A lysine on a strand, flanked by aromatic side chains and an aspartate, marks the site on this target, a DUF5674 family protein from Lachnospiraceae.

Target sequence: MIILDHLYTKDELLAINEFPNGFVKGVVDVKKGCVALDADMHYQLADYLKAEQESKEEDMWGFNLWLENDEFEDILEYDSLINIHNNQVHGFPRGGMSIMDPGIEERATEVIKKWIQL

Starting design, an 86-residue helical minibinder: SKELDKAIEKFLKILRKEFEKEFGEKVDDEIYNRIKEEGMPHFREAFEKKLKKSGDIDKALFNLKTSMKDFVFYNALKYIKEKKAQ

Computed backbone of the complex, before any changes:
């Protein structure tokens, strides 16, 4: 597990990812503006941000990176169980594992782009 | 679809065994069925979104299994802990 401390390129991320599919899980804190990557489960990354950055549950959203894809839209995927509860808290009681609020999704993407050059 | 539900149930059984091996805890049928019932609508929706994005059934299924792992493992840990606290 790592908290991103500089702008990472796709090649640097691929060097960290040991899986042949170039797949990595991430969690973004949309208020503190930090990102953690590389755990088996999104909730482990959320717990890591709580411990290391004092991140709050309601500010954290889960995503995946498909690093073998070429386009940003195909690389970044908002899909995590932790998003289910946060969608409910933010007024989407039937929201699933994606981010339902477009404003939150836009801000999450802005934070991710601060730390990851795709 | 009926084929999607069969694939999801296959993944649930695989993930149940993987959880038990990794955490050394049994996922009894009550906990397993609760995870399945709570998760099925989310897994179906996630698959449809992944298929629409990739256009590739095998890639969408692989991605779905990775998404399901989080749901299964987190909720298994949670429900086992709740049961022990009773």
């Amino acid at each position: 597990m790592i908290i991103l401390d500089h702008l990472y390129t796709k090649d640097e991320l691929l060097a960290i990812n040991e899986f042949p599919n170039g797949f990595v899980k991430g969690v973004v804190d949309v208020k503190k503006g930090c990102v953690a990557l590389d755990a088996d489960m999104h909730y482990q990354l959320a717990d890591y941000l709580k411990a290391e950055q004092e991140s709050k549950e309601e500010d954290m959203w889960g995503f995946n990176l498909w690093l073998e894809n070429d386009e940003f839209e195909d690389i970044l995927e908002y899909d995590s169980l932790i998003n289910i509860h946060n969608n409910q808290v933010h007024g989407f009681p039937r929201g699933g594992m994606s981010i339902m609020d477009p404003g939150i999704e836009e801000r999450a993407t802005e934070v991710i782009k601060k730390w990851i050059q795709l | 679809s009926k084929e999607l539900d069969k694939a999801i149930e296959k993944f649930l059984k695989i993930l149940r065994k993987e959880f038990e091996k990794e955490f050394g805890e049994k996922v009894d049928d009550e906990i397993y069925n609760r995870i399945k019932e709570e998760g099925m609508p989310h897994f179906r929706e996630a698959f449809e979104k992944k298929l629409k994005k990739s256009g590739d059934i095998d890639k969408a299924l692989f991605n779905l299994k990775t998404s399901m792992k989080d749901f299964v493992f987190y909720n298994a840990l949670k429900y086992i802990k709740e049961k022990k606290a009773q």

Every structure and binding effect here was computed, not measured.

At the start, the binder's third helix supplied most of the interface, placing Asp70 against that lysine, target Lys25, and aromatic rings on target Met41, Tyr43, Leu81 and Ile84. Its second helix offered lysines to an acidic stretch around target Glu77 and Asp79. Each substitution was made on the running best and carried forward only if predicted binding improved.

## Trial 1: D70L

If D70L were made, binding would probably be severely compromised. Binder Asp70 had formed a salt bridge with target Lys25, hydrogen-bonded to the backbone and side chain of target His42, and rested against target Met41 and Leu81. Leucine is similar in size but cannot make those polar interactions, which likely explains why the variant found no reliable placement.

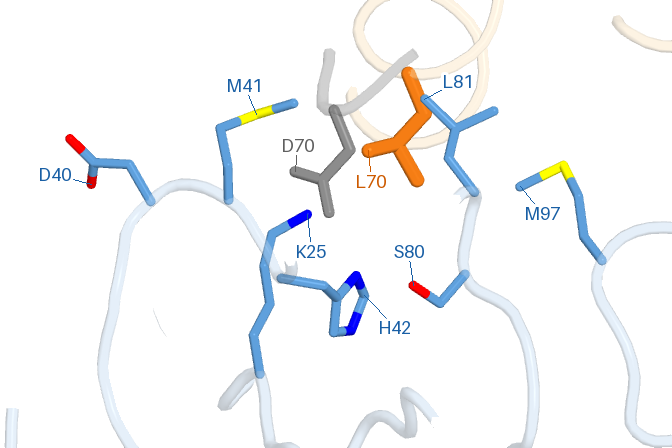
D70L, with the old side chain in gray, the new one in orange, and target residues including Lys25, Met41 and His42 in blue. Only one of the repeated predictions is pictured each time, with dashes for its possible hydrogen bonds; a bond that most other predictions lack is treated as absent in the text.

## Trial 2: K59T

Predicted consequence of K59T: preserved binding. Neither lysine nor threonine at this helix 3 position held a lasting contact with the target, so the charge appeared dispensable. With nothing gained, Lys59 stayed.

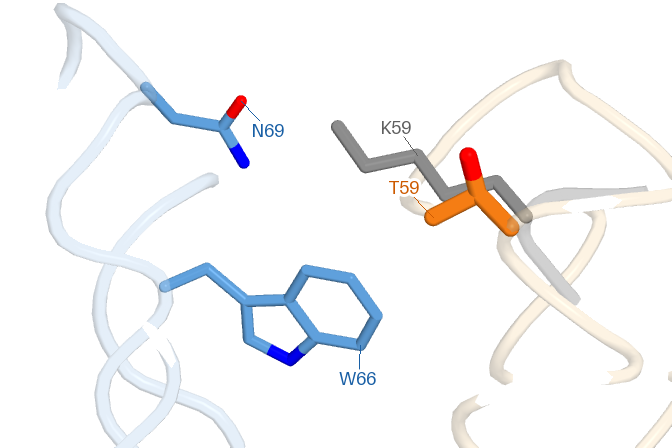
K59T beside target Trp66 and Asn69.

## Trial 3: D70P

Next came D70P, modelled as a far looser binder than the running best. Proline removed the carboxylate that had engaged target Lys25 and His42, and no dependable binding arrangement emerged. It may also have distorted helix 3, although leucine had fared badly without being a helix breaker.

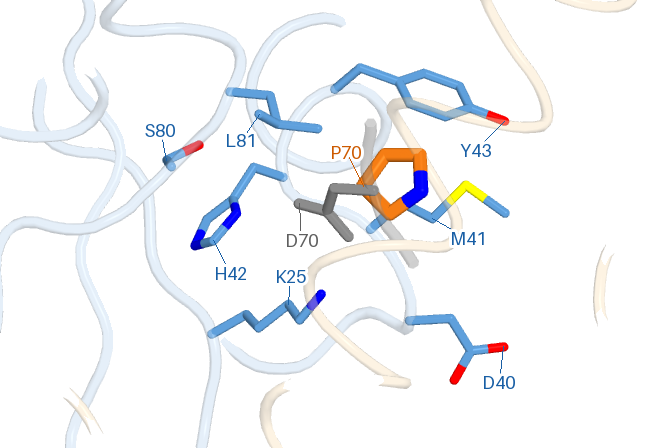
D70P among target Lys25, Met41, His42 and Leu81.

## Trial 4: H42L

With H42L, binding would probably be about unchanged. Binder His42, on helix 2, had leaned on target Ile84, whereas leucine only grazed target Ile84, Gly96 and Met97. Binder Asp70 also slipped off target Leu81. Neither change in packing seemed to matter much, and histidine was retained.

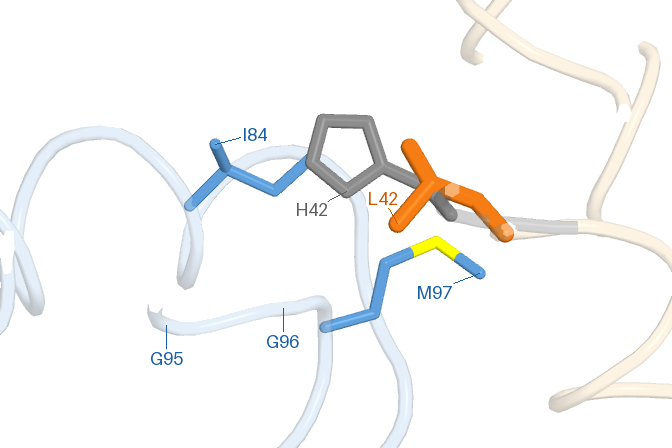
H42L near target Ile84, Gly96 and Met97.

## Trial 5: T66K

The computed consequence of T66K was preserved binding. On helix 3, the backbone of Thr66 had hydrogen-bonded to target Lys25; the lysine instead lay against target Phe23. Packing by its long, flexible chain may have offset the lost bond, but the substitution was not kept.

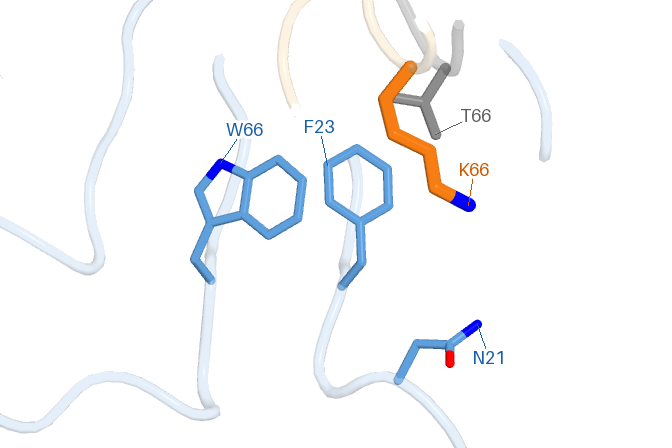
T66K with target Asn21, Phe23 and Trp66.

## Trial 6: K50Y

K50Y gave a looser predicted binder than the running best. Lys50, on binder helix 2, had formed salt bridges with target Glu77 and Asp79, while the tyrosine variant could not be placed with confidence. A neutral ring was presumably a poor partner for this acidic patch.

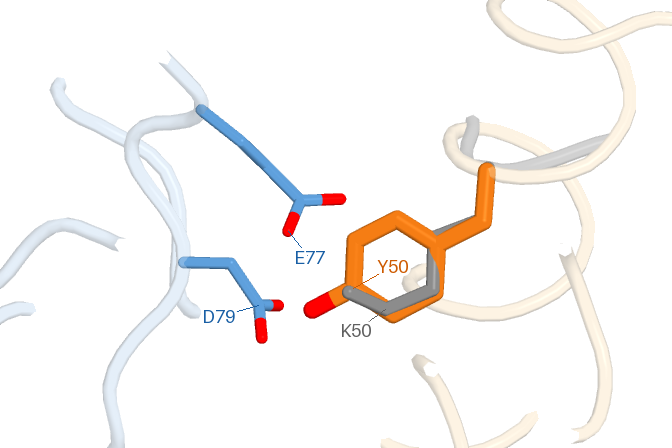
K50Y laid onto the earlier design's pose, with target Glu77 and Asp79.

## Trial 7: N75R

If N75R were made, binding would probably be much the same. Neither side chain at this helix 3 position steadily engaged the target. Elsewhere, binder Phe62 reached target Phe23, and binder Thr66 gained a hydrogen bond to target Lys25. Meanwhile, binder Lys49, Lys50 and Lys53 lost polar links to target Ser98, Asp79 and the Leu76 backbone, respectively. The starting design remained the running best.

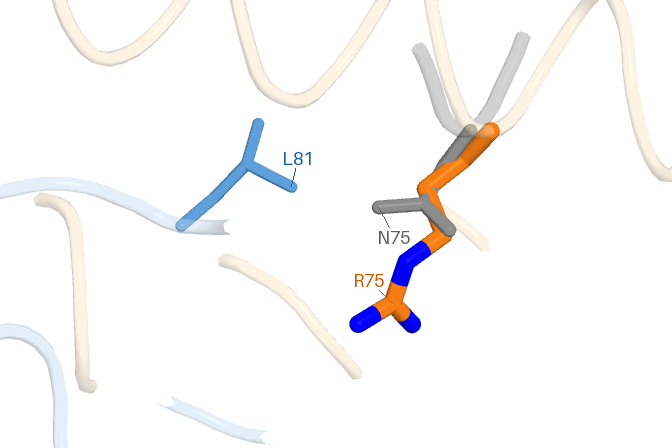
N75R and target Leu81.

## Trial 8: F43H

Predicted consequence of F43H: greatly strengthened binding, making this the new running best. Neither phenylalanine nor histidine at this helix 2 position kept hold of the target. Along helix 3, however, binder Phe62, Lys69 and Phe73 gained packing against target Phe23, Met41 and Tyr43, respectively, while the same helix 2 links disappeared as with N75R.

A smaller, more polar ring may have let the helices settle differently against the target, but direct contacts did not explain so large a gain.

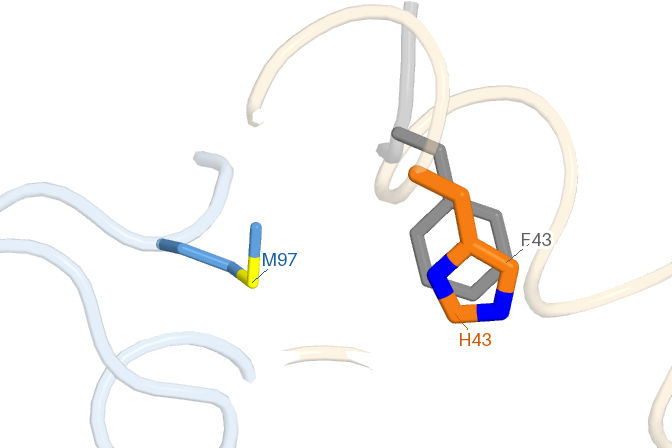
F43H and target Met97.

## Trial 9: F11Y

Evaluated on top of F43H, F11Y gave a tighter predicted binder and was carried forward. This helix 1 position had no stable target contact before or after receiving the hydroxyl. The only addition was binder Thr66 packing against target Lys25, so the effect was presumably indirect, and its cause remained unclear.

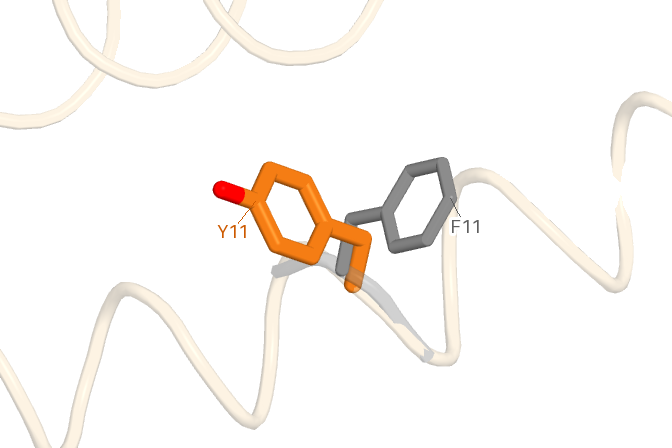
F11Y, with no target residue close enough to be drawn.

## Trial 10: F71V

Were F71V made, binding would probably suffer badly. Phe71, on binder helix 3, had nestled against target Ile84, but valine merely brushed target Leu81. Although still hydrophobic, valine was apparently too short to cover this surface, and its branched shape is also less suited to a helix.

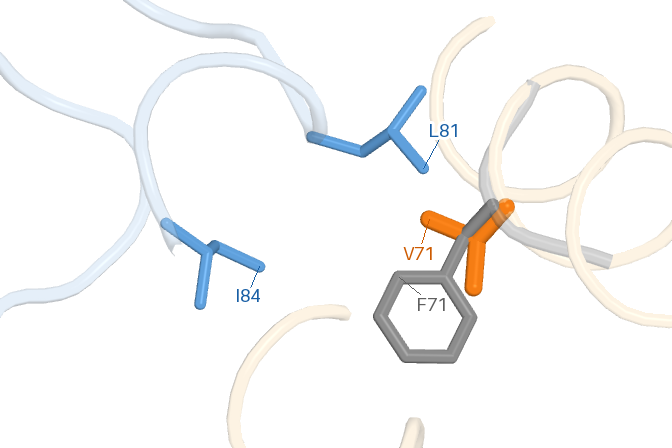
F71V facing target Leu81 and Ile84.

## Trial 11: F23Y

The expected consequence of F23Y was strengthened binding, and it joined F43H and F11Y in the running best. Binder Phe23, on helix 1, had made no persistent target contact, whereas tyrosine hydrogen-bonded to target Tyr43. Binder Lys53 also gained a salt bridge with target Glu77. The hydroxyl plausibly extended helix 1 into the interface while preserving the ring's packing within the binder.

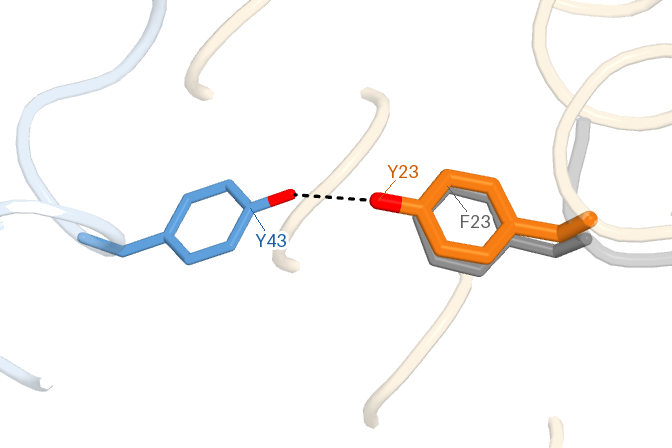
F23Y beside target Tyr43.

## Trial 12: F73Y

F73Y was modelled as about as tight a binder as the running best. On helix 3, tyrosine kept the phenylalanine's contact with target Met41 and added packing against target Tyr43, but binder Tyr23 lost its hydrogen bond to that same residue. The exchange looked roughly even, and Phe73 stayed.

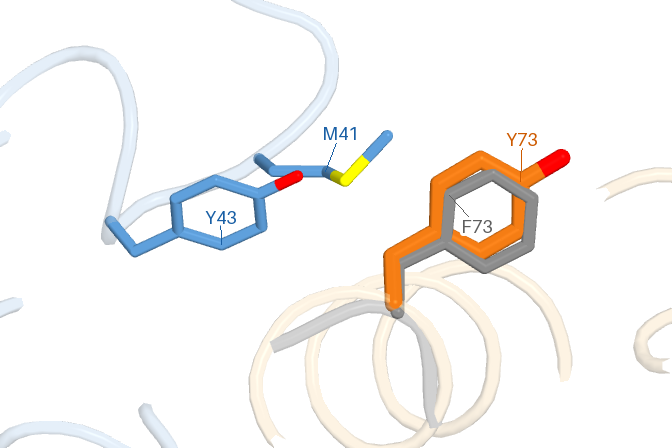
F73Y with target Met41 and Tyr43.

## Trial 13: F71Y

If F71Y were made, binding would probably be essentially untouched. Binder Phe71 by now lay against both target Leu81 and Ile84, and tyrosine did likewise. Set beside the valine result, this suggested that the ring's reach was what counted. The hydroxyl brought no evident benefit and was not adopted.

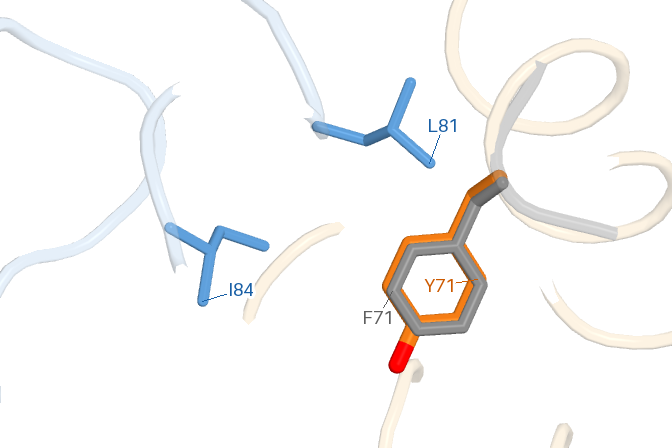
F71Y facing target Leu81 and Ile84.

## Trial 14: N63R

Computed consequence of N63R: weakened binding. Asn63, on binder helix 3, had sat against target Trp66 and hydrogen-bonded to target Asp79. Arginine kept the tryptophan contact and formed salt bridges with target Glu77 and Asp79, which looked attractive locally.

However, binder Lys53 lost its bridge to target Glu77, and binder Phe71 left target Leu81. The longer side chain may have competed for an acid already in use and nudged the helix out of position.

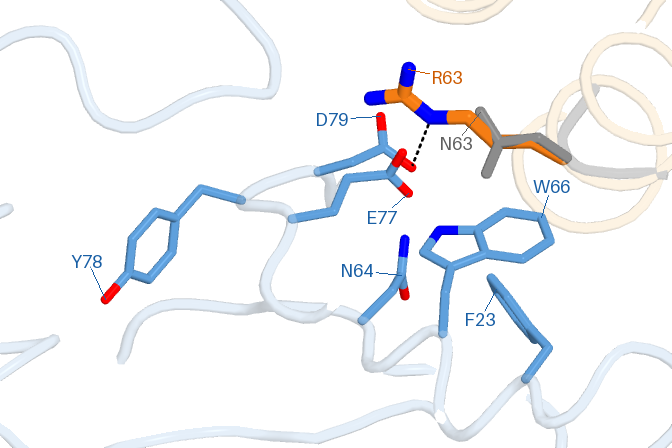
N63R among target Trp66, Glu77 and Asp79.

## Trial 15: K50V

K50V produced a binder expected to be looser than the running best. Valine retained the lysine's packing against target Trp66 but not its salt bridge with target Glu77. Binder Lys49 picked up target Asp79 and the Tyr78 backbone, yet binder Lys53 lost its bridge to target Glu77, and binder Tyr23 and Leu77 lost their contacts with target Tyr43. Together with K50Y, this pointed to a need for positive charge here.

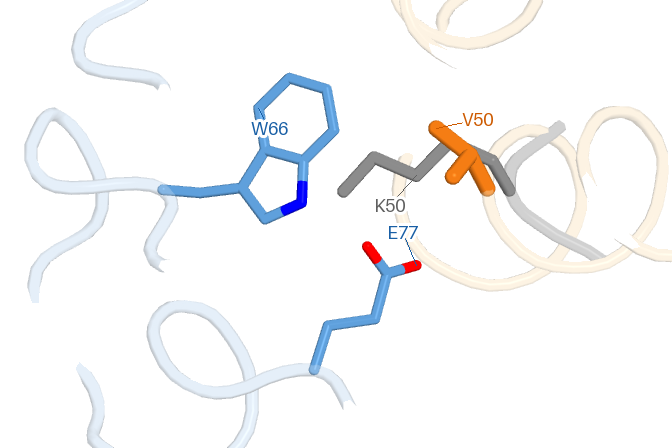
K50V beside target Trp66 and Glu77.

## Trial 16: T66Y

With T66Y, binding would probably be heavily compromised. Tyrosine preserved the threonine's packing against target Phe23 and Lys25 and its backbone hydrogen bond to that lysine, but lost the side-chain bond. The bridge from binder Lys53 to target Glu77 also vanished, as did the contact of binder Phe71 with target Ile84.

Since lysine had been tolerated here on the starting design, the missing hydrogen bond seemed an incomplete explanation. A rigid, bulky ring may have crowded a spot where a flexible chain could adapt.

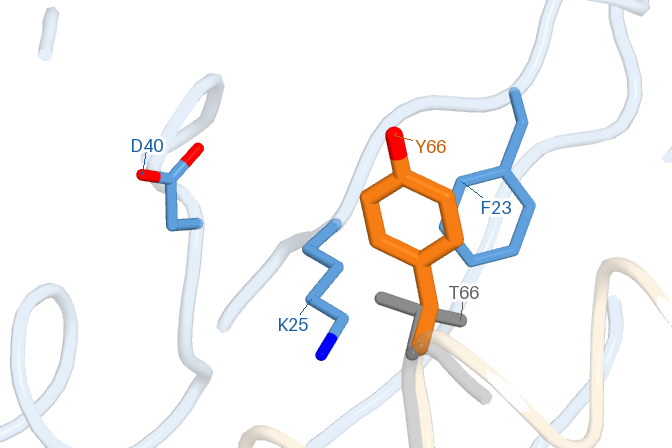
T66Y with target Phe23, Lys25 and Asp40.

## Trial 17: F71V

The predicted consequence of F71V, now with binder Tyr23 present, was again greatly weakened binding. The ring's packing against target Leu81 and Ile84 gave way to glancing contact with target Leu81 and Met97. Binder Lys69 gained a salt bridge with target Asp40, while binder Lys53 and Asn63 lost their polar links to target Glu77 and Asp79, respectively. The improvement on helix 1 evidently had not made the ring dispensable.

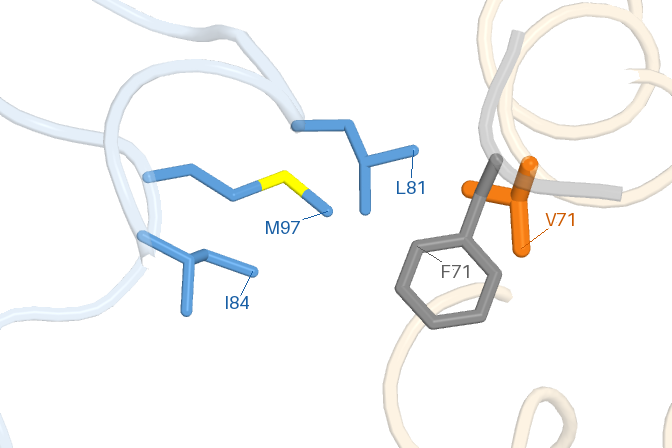
F71V near target Leu81, Ile84 and Met97.

## Trial 18: D70S

D70S was computed to be a far looser binder than the running best. Serine managed a hydrogen bond to target Lys25 but gave up the salt bridge, the bonds to target His42 and the surrounding packing. Binder Phe62 gained target Asn21, while binder His42 left target Ile84 and binder Lys53 lost its bonds to target Glu73 and Glu77. With leucine, proline and serine all faring so poorly, the missing carboxylate was the simplest shared explanation.

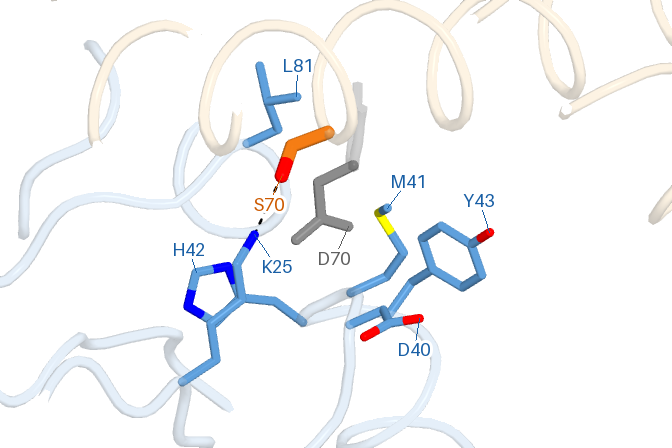
D70S among target Lys25, Met41, His42 and Leu81.

## The final design and what the target favors

The overall best was F11Y/F23Y/F43H, predicted to bind far better than the starting design.

Final sequence: SKELDKAIEKYLKILRKEFEKEYGEKVDDEIYNRIKEEGMPHHREAFEKKLKKSGDIDKALFNLKTSMKDFVFYNALKYIKEKKAQ

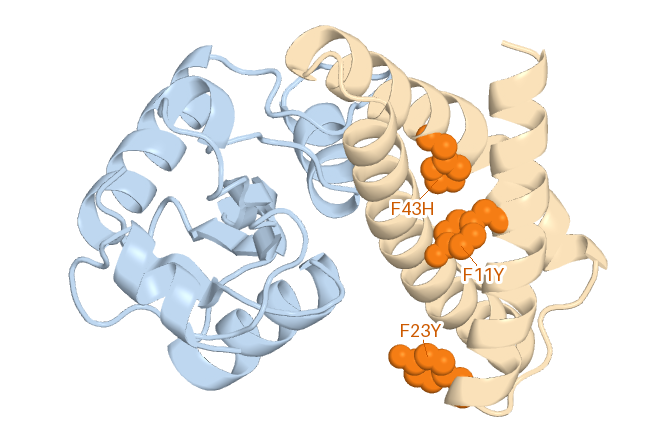
The whole final complex, with the target in pale blue, the binder in pale orange and the F11Y/F23Y/F43H side chains as orange spheres.

The predictions favored an interface built on binder helix 3. Its polar anchor was Asp70, whose carboxylate engaged target Lys25 and His42. Next to it, binder position 71 needed an aromatic ring, phenylalanine or tyrosine, over target Leu81 and Ile84. Binder Phe73 and Tyr74 covered target Met41 and Tyr43, though Tyr74 was never varied. Compact polar side chains suited binder positions 63 and 66, and lysines at binder positions 50 and 53 complemented target Glu77.

The modelled gains all came from binder phenylalanines with no steady target contact becoming more polar rings: Tyr11, Tyr23 and His43. Of these, only Tyr23 engaged the target directly. The predictions argued against replacing binder Asp70, shrinking Phe71, neutralizing Lys50, putting a bulky ring in place of Thr66, or lengthening Asn63 to arginine, whose new salt bridges came with the loss of existing contacts.